# Substitutions in a nanobody against a CheY-like receiver domain

The target is a CheY chemotaxis protein or CheY-like receiver domain from Flavobacteriaceae, possibly part of a larger protein. The binder is a 112-residue nanobody.

Target sequence: MTETTICIIDDDKIYQSLTKKMLLRFHENSNILQFMNGKEALEYFRSKIYQNEHLPRIVLLDINMPVMDGWEFLGKLEELETDFKSIKIHIVSSSIAIADMEKAKGNHNIASYITKPIRLDIIKNLFS

Starting nanobody: EVQLVESGGGLVQAGGSLRLSCVASGIKVEDDVMAWYRQPPGNERDWVATIFEDVLAYADSVKGRFTVSRDNAKNTLYLQMNSLEPEDTATYYCWDDESRIWGQGTLVTVSS

Co-folded model of the target and the binder:
Amino acid sequence: MTETTICIIDDDKIYQSLTKKMLLRFHENSNILQFMNGKEALEYFRSKIYQNEHLPRIVLLDINMPVMDGWEFLGKLEELETDFKSIKIHIVSSSIAIADMEKAKGNHNIASYITKPIRLDIIKNLFS
Amino acid sequence: EVQLVESGGGLVQAGGSLRLSCVASGIKVEDDVMAWYRQPPGNERDWVATIFEDVLAYADSVKGRFTVSRDNAKNTLYLQMNSLEPEDTATYYCWDDESRIWGQGTLVTVSS
């Protein structure tokens, strides 16, 4: 019986805590991984890929982060020659910029673009 | 039936303060994810603040100026707005995430 791993990549400590609480309310057996920037997250994914281990199924990805932003993280993750389509990536951002939204629409690897804060109905349906 | 009723809006000069209230029925404000949103004239609804359990989250544009809180005995959510700017002019809405119910809104106008 394998628990589902959900990865939250966001530099905002308060939003990290809020999102985790909301996830556990509906998916209490989920394994929640949290990274404060894209670089830390990318190093985790790189390690798992090299060891041929199970990757998180769902990624909640902020765009605007220091060190490595969300777009850079996605680009580098795509370069790792993994089964990228097995990972559901949801952008979760405070940005309503048209350029960011259109960039997400043009990328078939992005499941959705969610403006912050993520709503409970979206969290409830993450596994559908 | 869930209902949310906002009040406390009005006209205020820049630099002033207002306190908005959202009285809830049909839910308990301490149990749900609750939020404030605002809709500036001619624009879409923007997130302002969320309260869930001990977590208080704010949009960057209002951090340090706005405070969300609740009074569980009165089943009421509050938004204390300080150092108001003309850009804060909007209709402010209370939102209950679990029921997906909005209040009717209360208009805040900040004059320069």

Numbering runs sequentially along each chain and follows no antibody scheme. Every structure and binding effect here is computed, not measured.

The site has two main parts. A target helix presents Leu18, Lys21, Met22 and Arg25, chiefly to the nanobody's CDR2, while target Pro117 to Asp121 meets CDR3, CDR1 and the framework. Each variant is built on and compared with the baseline, the best design so far.

## 1. p.Ser99Asn

The p.Ser99Asn substitution registers a large gain in predicted affinity. Neither side chain at this CDR3 position touches the target steadily, so the effect is probably indirect. Elsewhere, framework Tyr37 gains a hydrogen bond to target Arg119, and binder Arg100 loses its salt bridge to target Asp121. Asn99 joins the baseline.

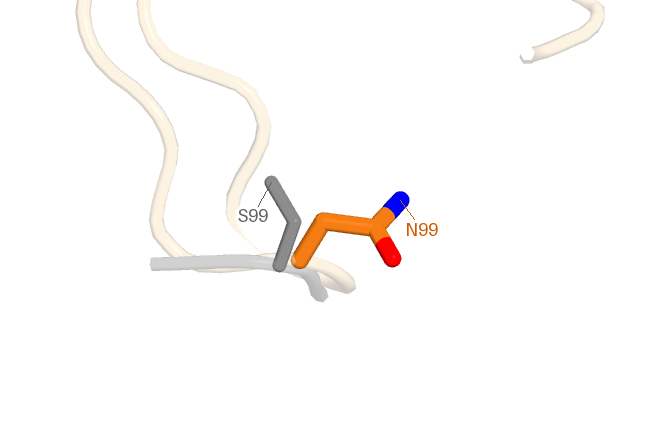
Close-up of p.Ser99Asn, old side chain gray and new orange, with no target residue (blue in other close-ups) near enough to draw. Dashes in these pictures mark polar contacts in a single prediction; the description keeps to bonds found in a majority of the models.

## 2. p.Val55Leu

Predicted affinity for the p.Val55Leu variant goes down. In CDR2, leucine rests against target Ser17, Leu18 and Lys21 just as valine does, and binder Arg100 regains its salt bridge. These contacts do not explain the decline. Val55 stays.

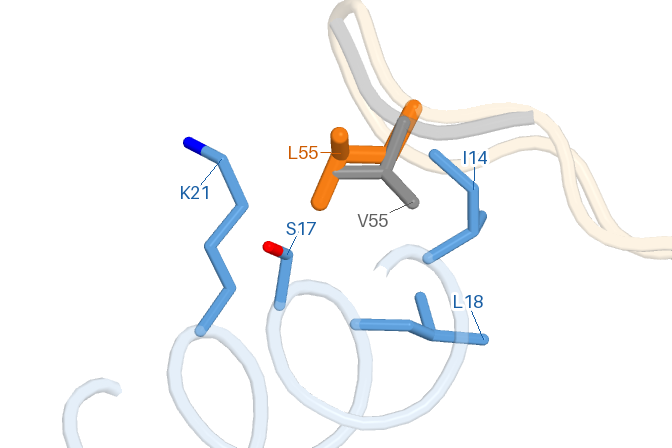
Substitution p.Val55Leu beside target Ile14, Ser17, Leu18 and Lys21.

## 3. p.Asp97Ile

The short version for p.Asp97Ile: much worse predicted binding. Asp97 in CDR3 lies against target Arg119 and Leu120 and hydrogen-bonds to the Leu120 backbone. An isoleucine side chain cannot make that bond, which may be why the variant has no reliable pose. Asp97 stays, despite the nearby negative charge of target Asp121.

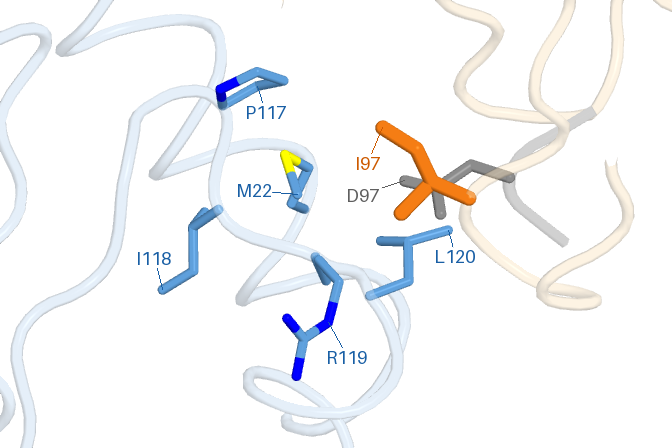
Substitution p.Asp97Ile with target Met22 and Pro117 to Leu120.

## 4. p.Phe52Gln and p.Glu98Arg

Together, p.Phe52Gln and p.Glu98Arg register a large loss of predicted affinity. Phe52 in CDR2 covers target Leu18, Lys21, Met22 and Arg25, while Glu98 in CDR3 pairs with Arg25 and touches target Leu120. The variant cannot be placed with confidence. Lost nonpolar packing or repulsion between the arginines could be responsible, and neither substitution is kept.

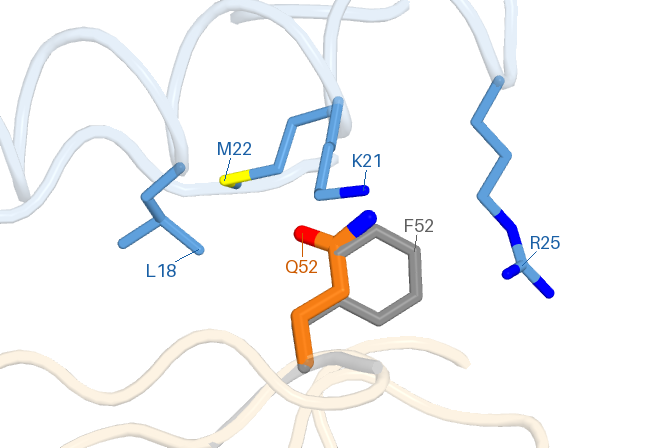
Substitution p.Phe52Gln, overlaid on the baseline pose, with target Leu18, Lys21, Met22 and Arg25.

## 5. p.Val33Ala and p.Asp54Arg

Predicted affinity for p.Val33Ala with p.Asp54Arg falls steeply, leaving the pose uncertain. Alanine shortens a CDR1 side chain that touches target Leu120. Arginine puts a positive charge where CDR2 forms a salt bridge with target Lys21. Either could hurt, and both are dropped.

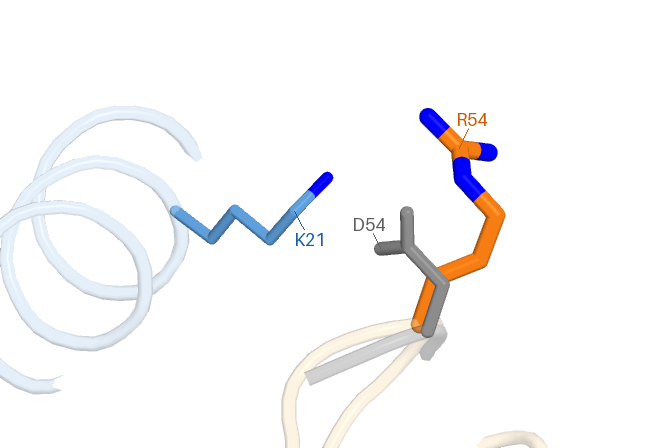
Substitution p.Asp54Arg, overlaid on the baseline pose, near target Lys21.

## 6. p.Ala57Ser and p.Glu98Val

In short, p.Ala57Ser with p.Glu98Val is expected to bind much worse. Ala57 in CDR2 only grazes target Ile14 and Leu18, whereas binder Glu98 has a salt bridge to target Arg25 that valine cannot supply. That makes position 98 the likelier cause, though nothing isolates it and no dependable pose emerges. The baseline stands.

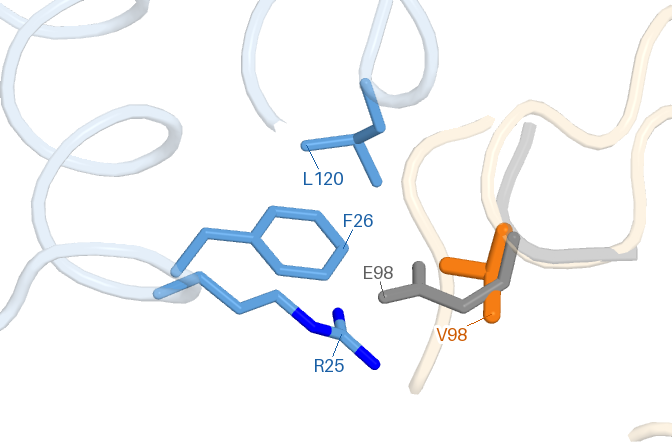
Substitution p.Glu98Val beside target Arg25, Phe26 and Leu120.

## 7. p.Phe52Trp and p.Glu98Asp

The pair p.Phe52Trp and p.Glu98Asp comes back far lower in predicted affinity, without a trustworthy pose. Both substitutions preserve chemical class but alter size. Tryptophan may crowd the target helix, or the shorter aspartate may fall short of target Arg25. Neither is kept.

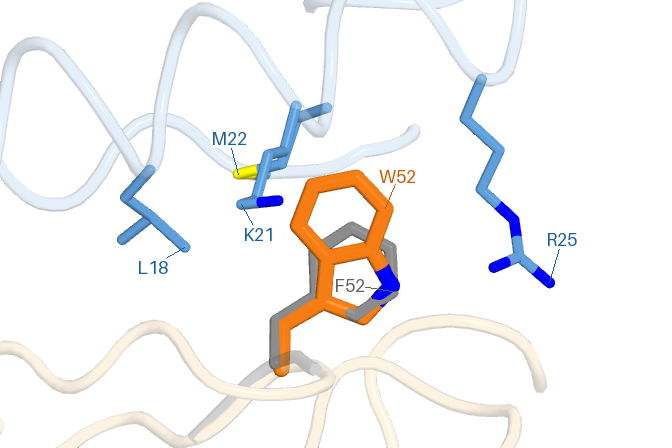
Substitution p.Phe52Trp, overlaid on the baseline pose, with target Leu18, Lys21, Met22 and Arg25.

## 8. p.Val55Phe and p.Trp95Ala

Predicted affinity for p.Val55Phe with p.Trp95Ala drops sharply. Phenylalanine adds bulk where valine already meets the target helix, and alanine removes the CDR3 ring lying against target Arg119. Crowding and lost packing are both plausible, but the variant's placement is too uncertain to tell. The baseline is unchanged.

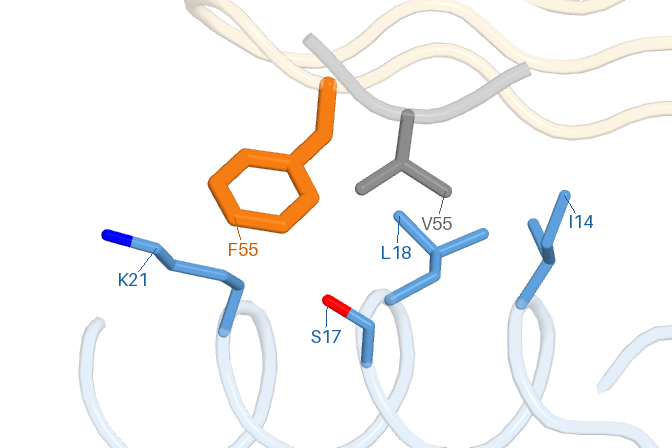
Substitution p.Val55Phe beside target Ile14, Ser17, Leu18 and Lys21.

## 9. p.Phe52Glu and p.Asp54Ala

The short version for p.Phe52Glu with p.Asp54Ala: predicted binding is far weaker. One puts a charge where the ring covers nonpolar target Leu18 and Met22, and the other removes a salt bridge to target Lys21. Either could account for the unresolved pose, and both are discarded.

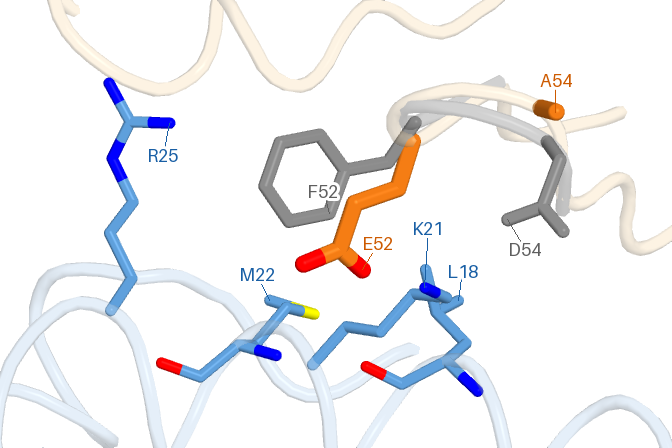
Substitutions p.Phe52Glu and p.Asp54Ala, overlaid on the baseline pose, with target Leu18, Lys21, Met22 and Arg25.

## 10. p.Phe52His and p.Trp95Tyr

Combining p.Phe52His and p.Trp95Tyr registers a large predicted loss, with no clear binding geometry. Both positions remain aromatic but become smaller, and histidine is more polar than phenylalanine. Packing against the target helix or target Arg119 may suffer. The baseline keeps its rings.

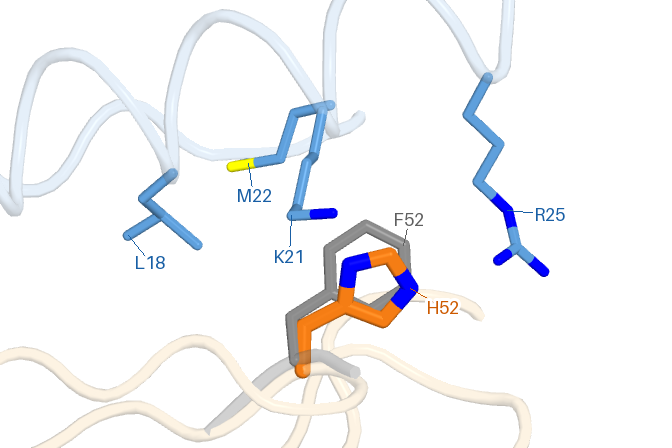
Substitution p.Phe52His, overlaid on the baseline pose, with target Leu18, Lys21, Met22 and Arg25.

## 11. p.Thr50Trp

Predicted affinity for the p.Thr50Trp variant goes far down. The small Thr50 in CDR2 already touches target Leu18, so there is probably no room for an indole ring. The variant finds no convincing placement, and Thr50 stays.

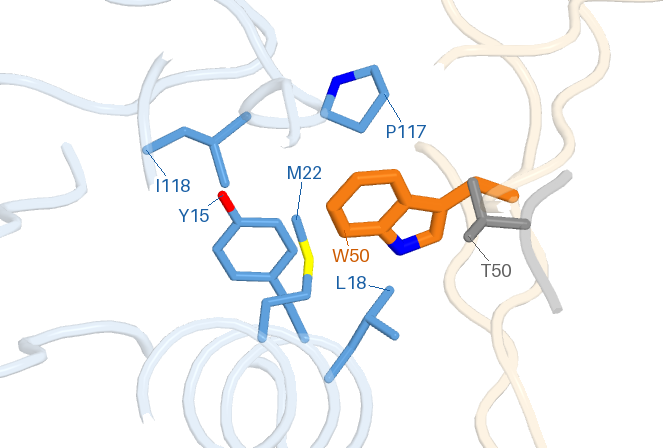
Substitution p.Thr50Trp among target Tyr15, Leu18, Met22, Pro117 and Ile118.

## 12. p.Tyr58His and p.Arg100Glu

In short, p.Tyr58His with p.Arg100Glu is predicted to bind better. Position 58 in CDR2 has no lasting target contact before or after. In CDR3, Arg100 only brushes target Asp121, and Glu100 now brings a like charge near it, while binder Asp97 loses its own unfavorable proximity to Asp121. Relief at Asp97 might help, but the contacts do not settle the cause, and neither substitution can be credited alone. Both join Asn99 in the baseline.

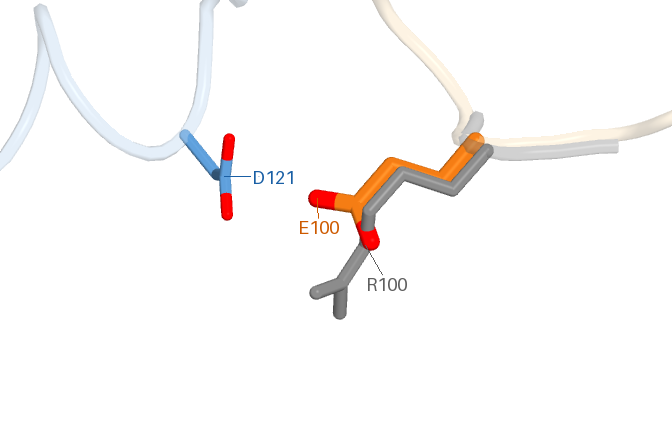
Substitution p.Arg100Glu near target Asp121.

## 13. p.Asp97Phe

The p.Asp97Phe substitution comes back far lower in predicted affinity. The ring still touches target Arg119 and Leu120 and reaches Met22, but the backbone hydrogen bond disappears. Binder Glu98 gains contact with target Phe26, while binder Val33, Tyr37 and Phe52 lose interactions with target Leu120, Arg119 and Leu18, respectively. The added packing seems not to repay this disruption, so Asp97 stays.

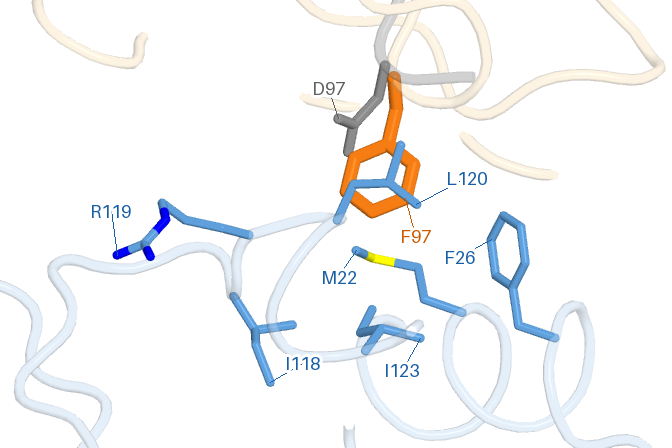
Substitution p.Asp97Phe among target Met22, Phe26, Ile118, Arg119, Leu120 and Ile123.

## 14. p.Asp54Trp

Predicted affinity for the p.Asp54Trp variant falls steeply, and its pose is unreliable. A bulky neutral ring replaces a salt-bridge partner of target Lys21. This suggests that aspartate's charge, its small size or both matter here. Asp54 is retained.

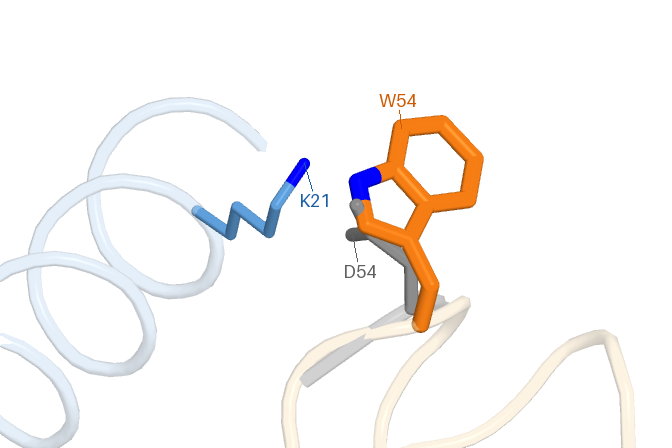
Substitution p.Asp54Trp, overlaid on the baseline pose, near target Lys21.

## 15. p.Phe52Leu and p.Asp54Arg

The short version for p.Phe52Leu with p.Asp54Arg: much worse predicted binding. Leucine offers less surface to target Leu18, Lys21 and Met22, and arginine may repel Lys21. With two changes and no firm pose, leucine cannot be judged separately. Neither carries forward.

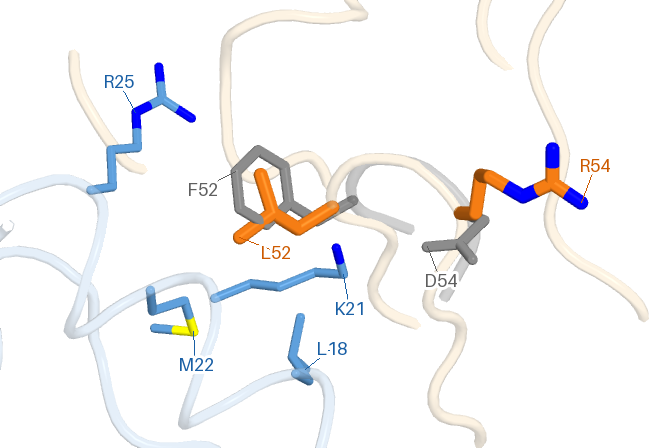
Substitutions p.Phe52Leu and p.Asp54Arg with target Leu18, Lys21, Met22 and Arg25.

## 16. p.Phe52Glu

On its own, p.Phe52Glu registers a large loss of predicted affinity. An acid might seem suited to nearby target Lys21 and Arg25, yet no credible pose results. Burying a charge against target Leu18 and Met22 probably costs too much. Phe52 stays.

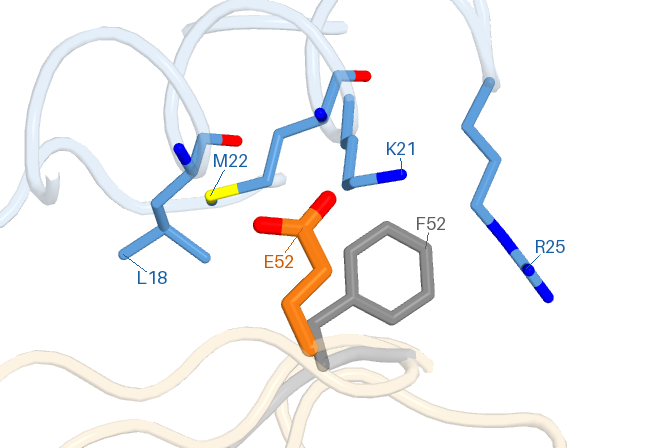
Substitution p.Phe52Glu, overlaid on the baseline pose, with target Leu18, Lys21, Met22 and Arg25.

## 17. p.Phe52Gln

Predicted affinity for p.Phe52Gln alone drops sharply, again with uncertain placement. Glutamine is neutral, so charge cannot be the whole problem at this position. Losing the ring's nonpolar packing against the target helix would explain both single substitutions. The baseline stands.

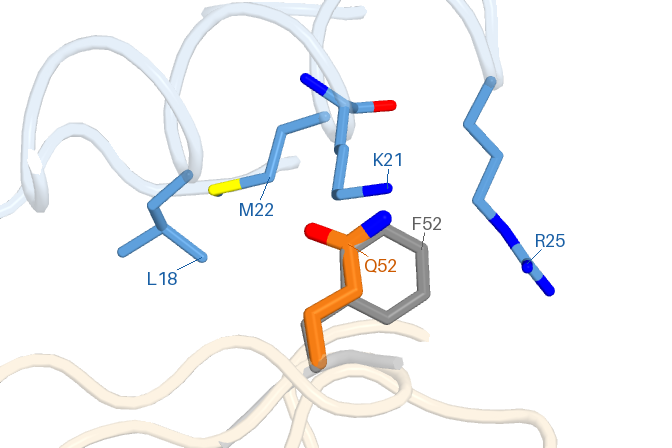
Substitution p.Phe52Gln, overlaid on the baseline pose, with target Leu18, Lys21, Met22 and Arg25.

## 18. p.Asp32Asn and p.Phe52Val

In short, p.Asp32Asn with p.Phe52Val is expected to bind worse. Position 32 in CDR1 skims target Arg25 either way. Val52 keeps contact with target Lys21 but loses Leu18 and Met22. Meanwhile, target Arg25 gains packing from binder Val33 and a salt bridge from binder Glu53, which may cushion the loss. Neither substitution is kept.

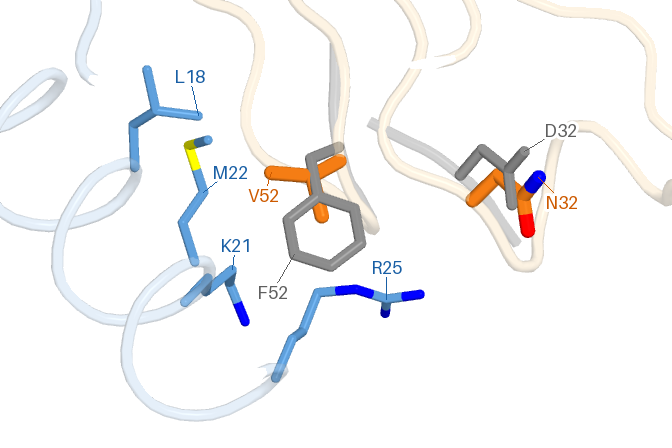
Substitutions p.Phe52Val and p.Asp32Asn with target Leu18, Lys21, Met22 and Arg25.

## What this target wants from a binder

The best design carries p.Ser99Asn, p.Tyr58His and p.Arg100Glu. It is predicted to bind far better than the starting nanobody, with moderate confidence in the modelled interface.

Final nanobody: EVQLVESGGGLVQAGGSLRLSCVASGIKVEDDVMAWYRQPPGNERDWVATIFEDVLAHADSVKGRFTVSRDNAKNTLYLQMNSLEPEDTATYYCWDDENEIWGQGTLVTVSS

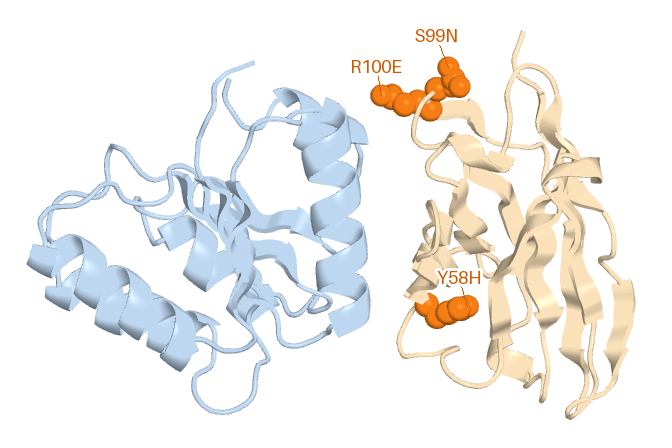
The whole final complex, target pale blue and binder pale orange, with side chains that differ from the start as orange spheres.

Against the target helix, the predictions favor phenylalanine at binder position 52, flanked by compact Thr50 and Val55. Acids complement the helix's positive charges: binder Glu53 and Asp54 pair with target Lys21, and binder Glu98 with target Arg25. At target Arg119 and Leu120, the predictions favor the binder's small, hydrogen-bonding Asp97, supported by Tyr37, Trp95 and Val33. The evidence for Glu98, Trp95 and Val33 comes only from paired substitutions, and Glu53 and Tyr37 are untested.

The predictions argue against extra bulk at binder positions 50 and 55, polar replacements at 52, a bulky neutral residue at 54 and hydrophobic residues at 97. They favor preserving this core and varying positions with little direct target contact, as with Asn99 and the combination of His58 and Glu100.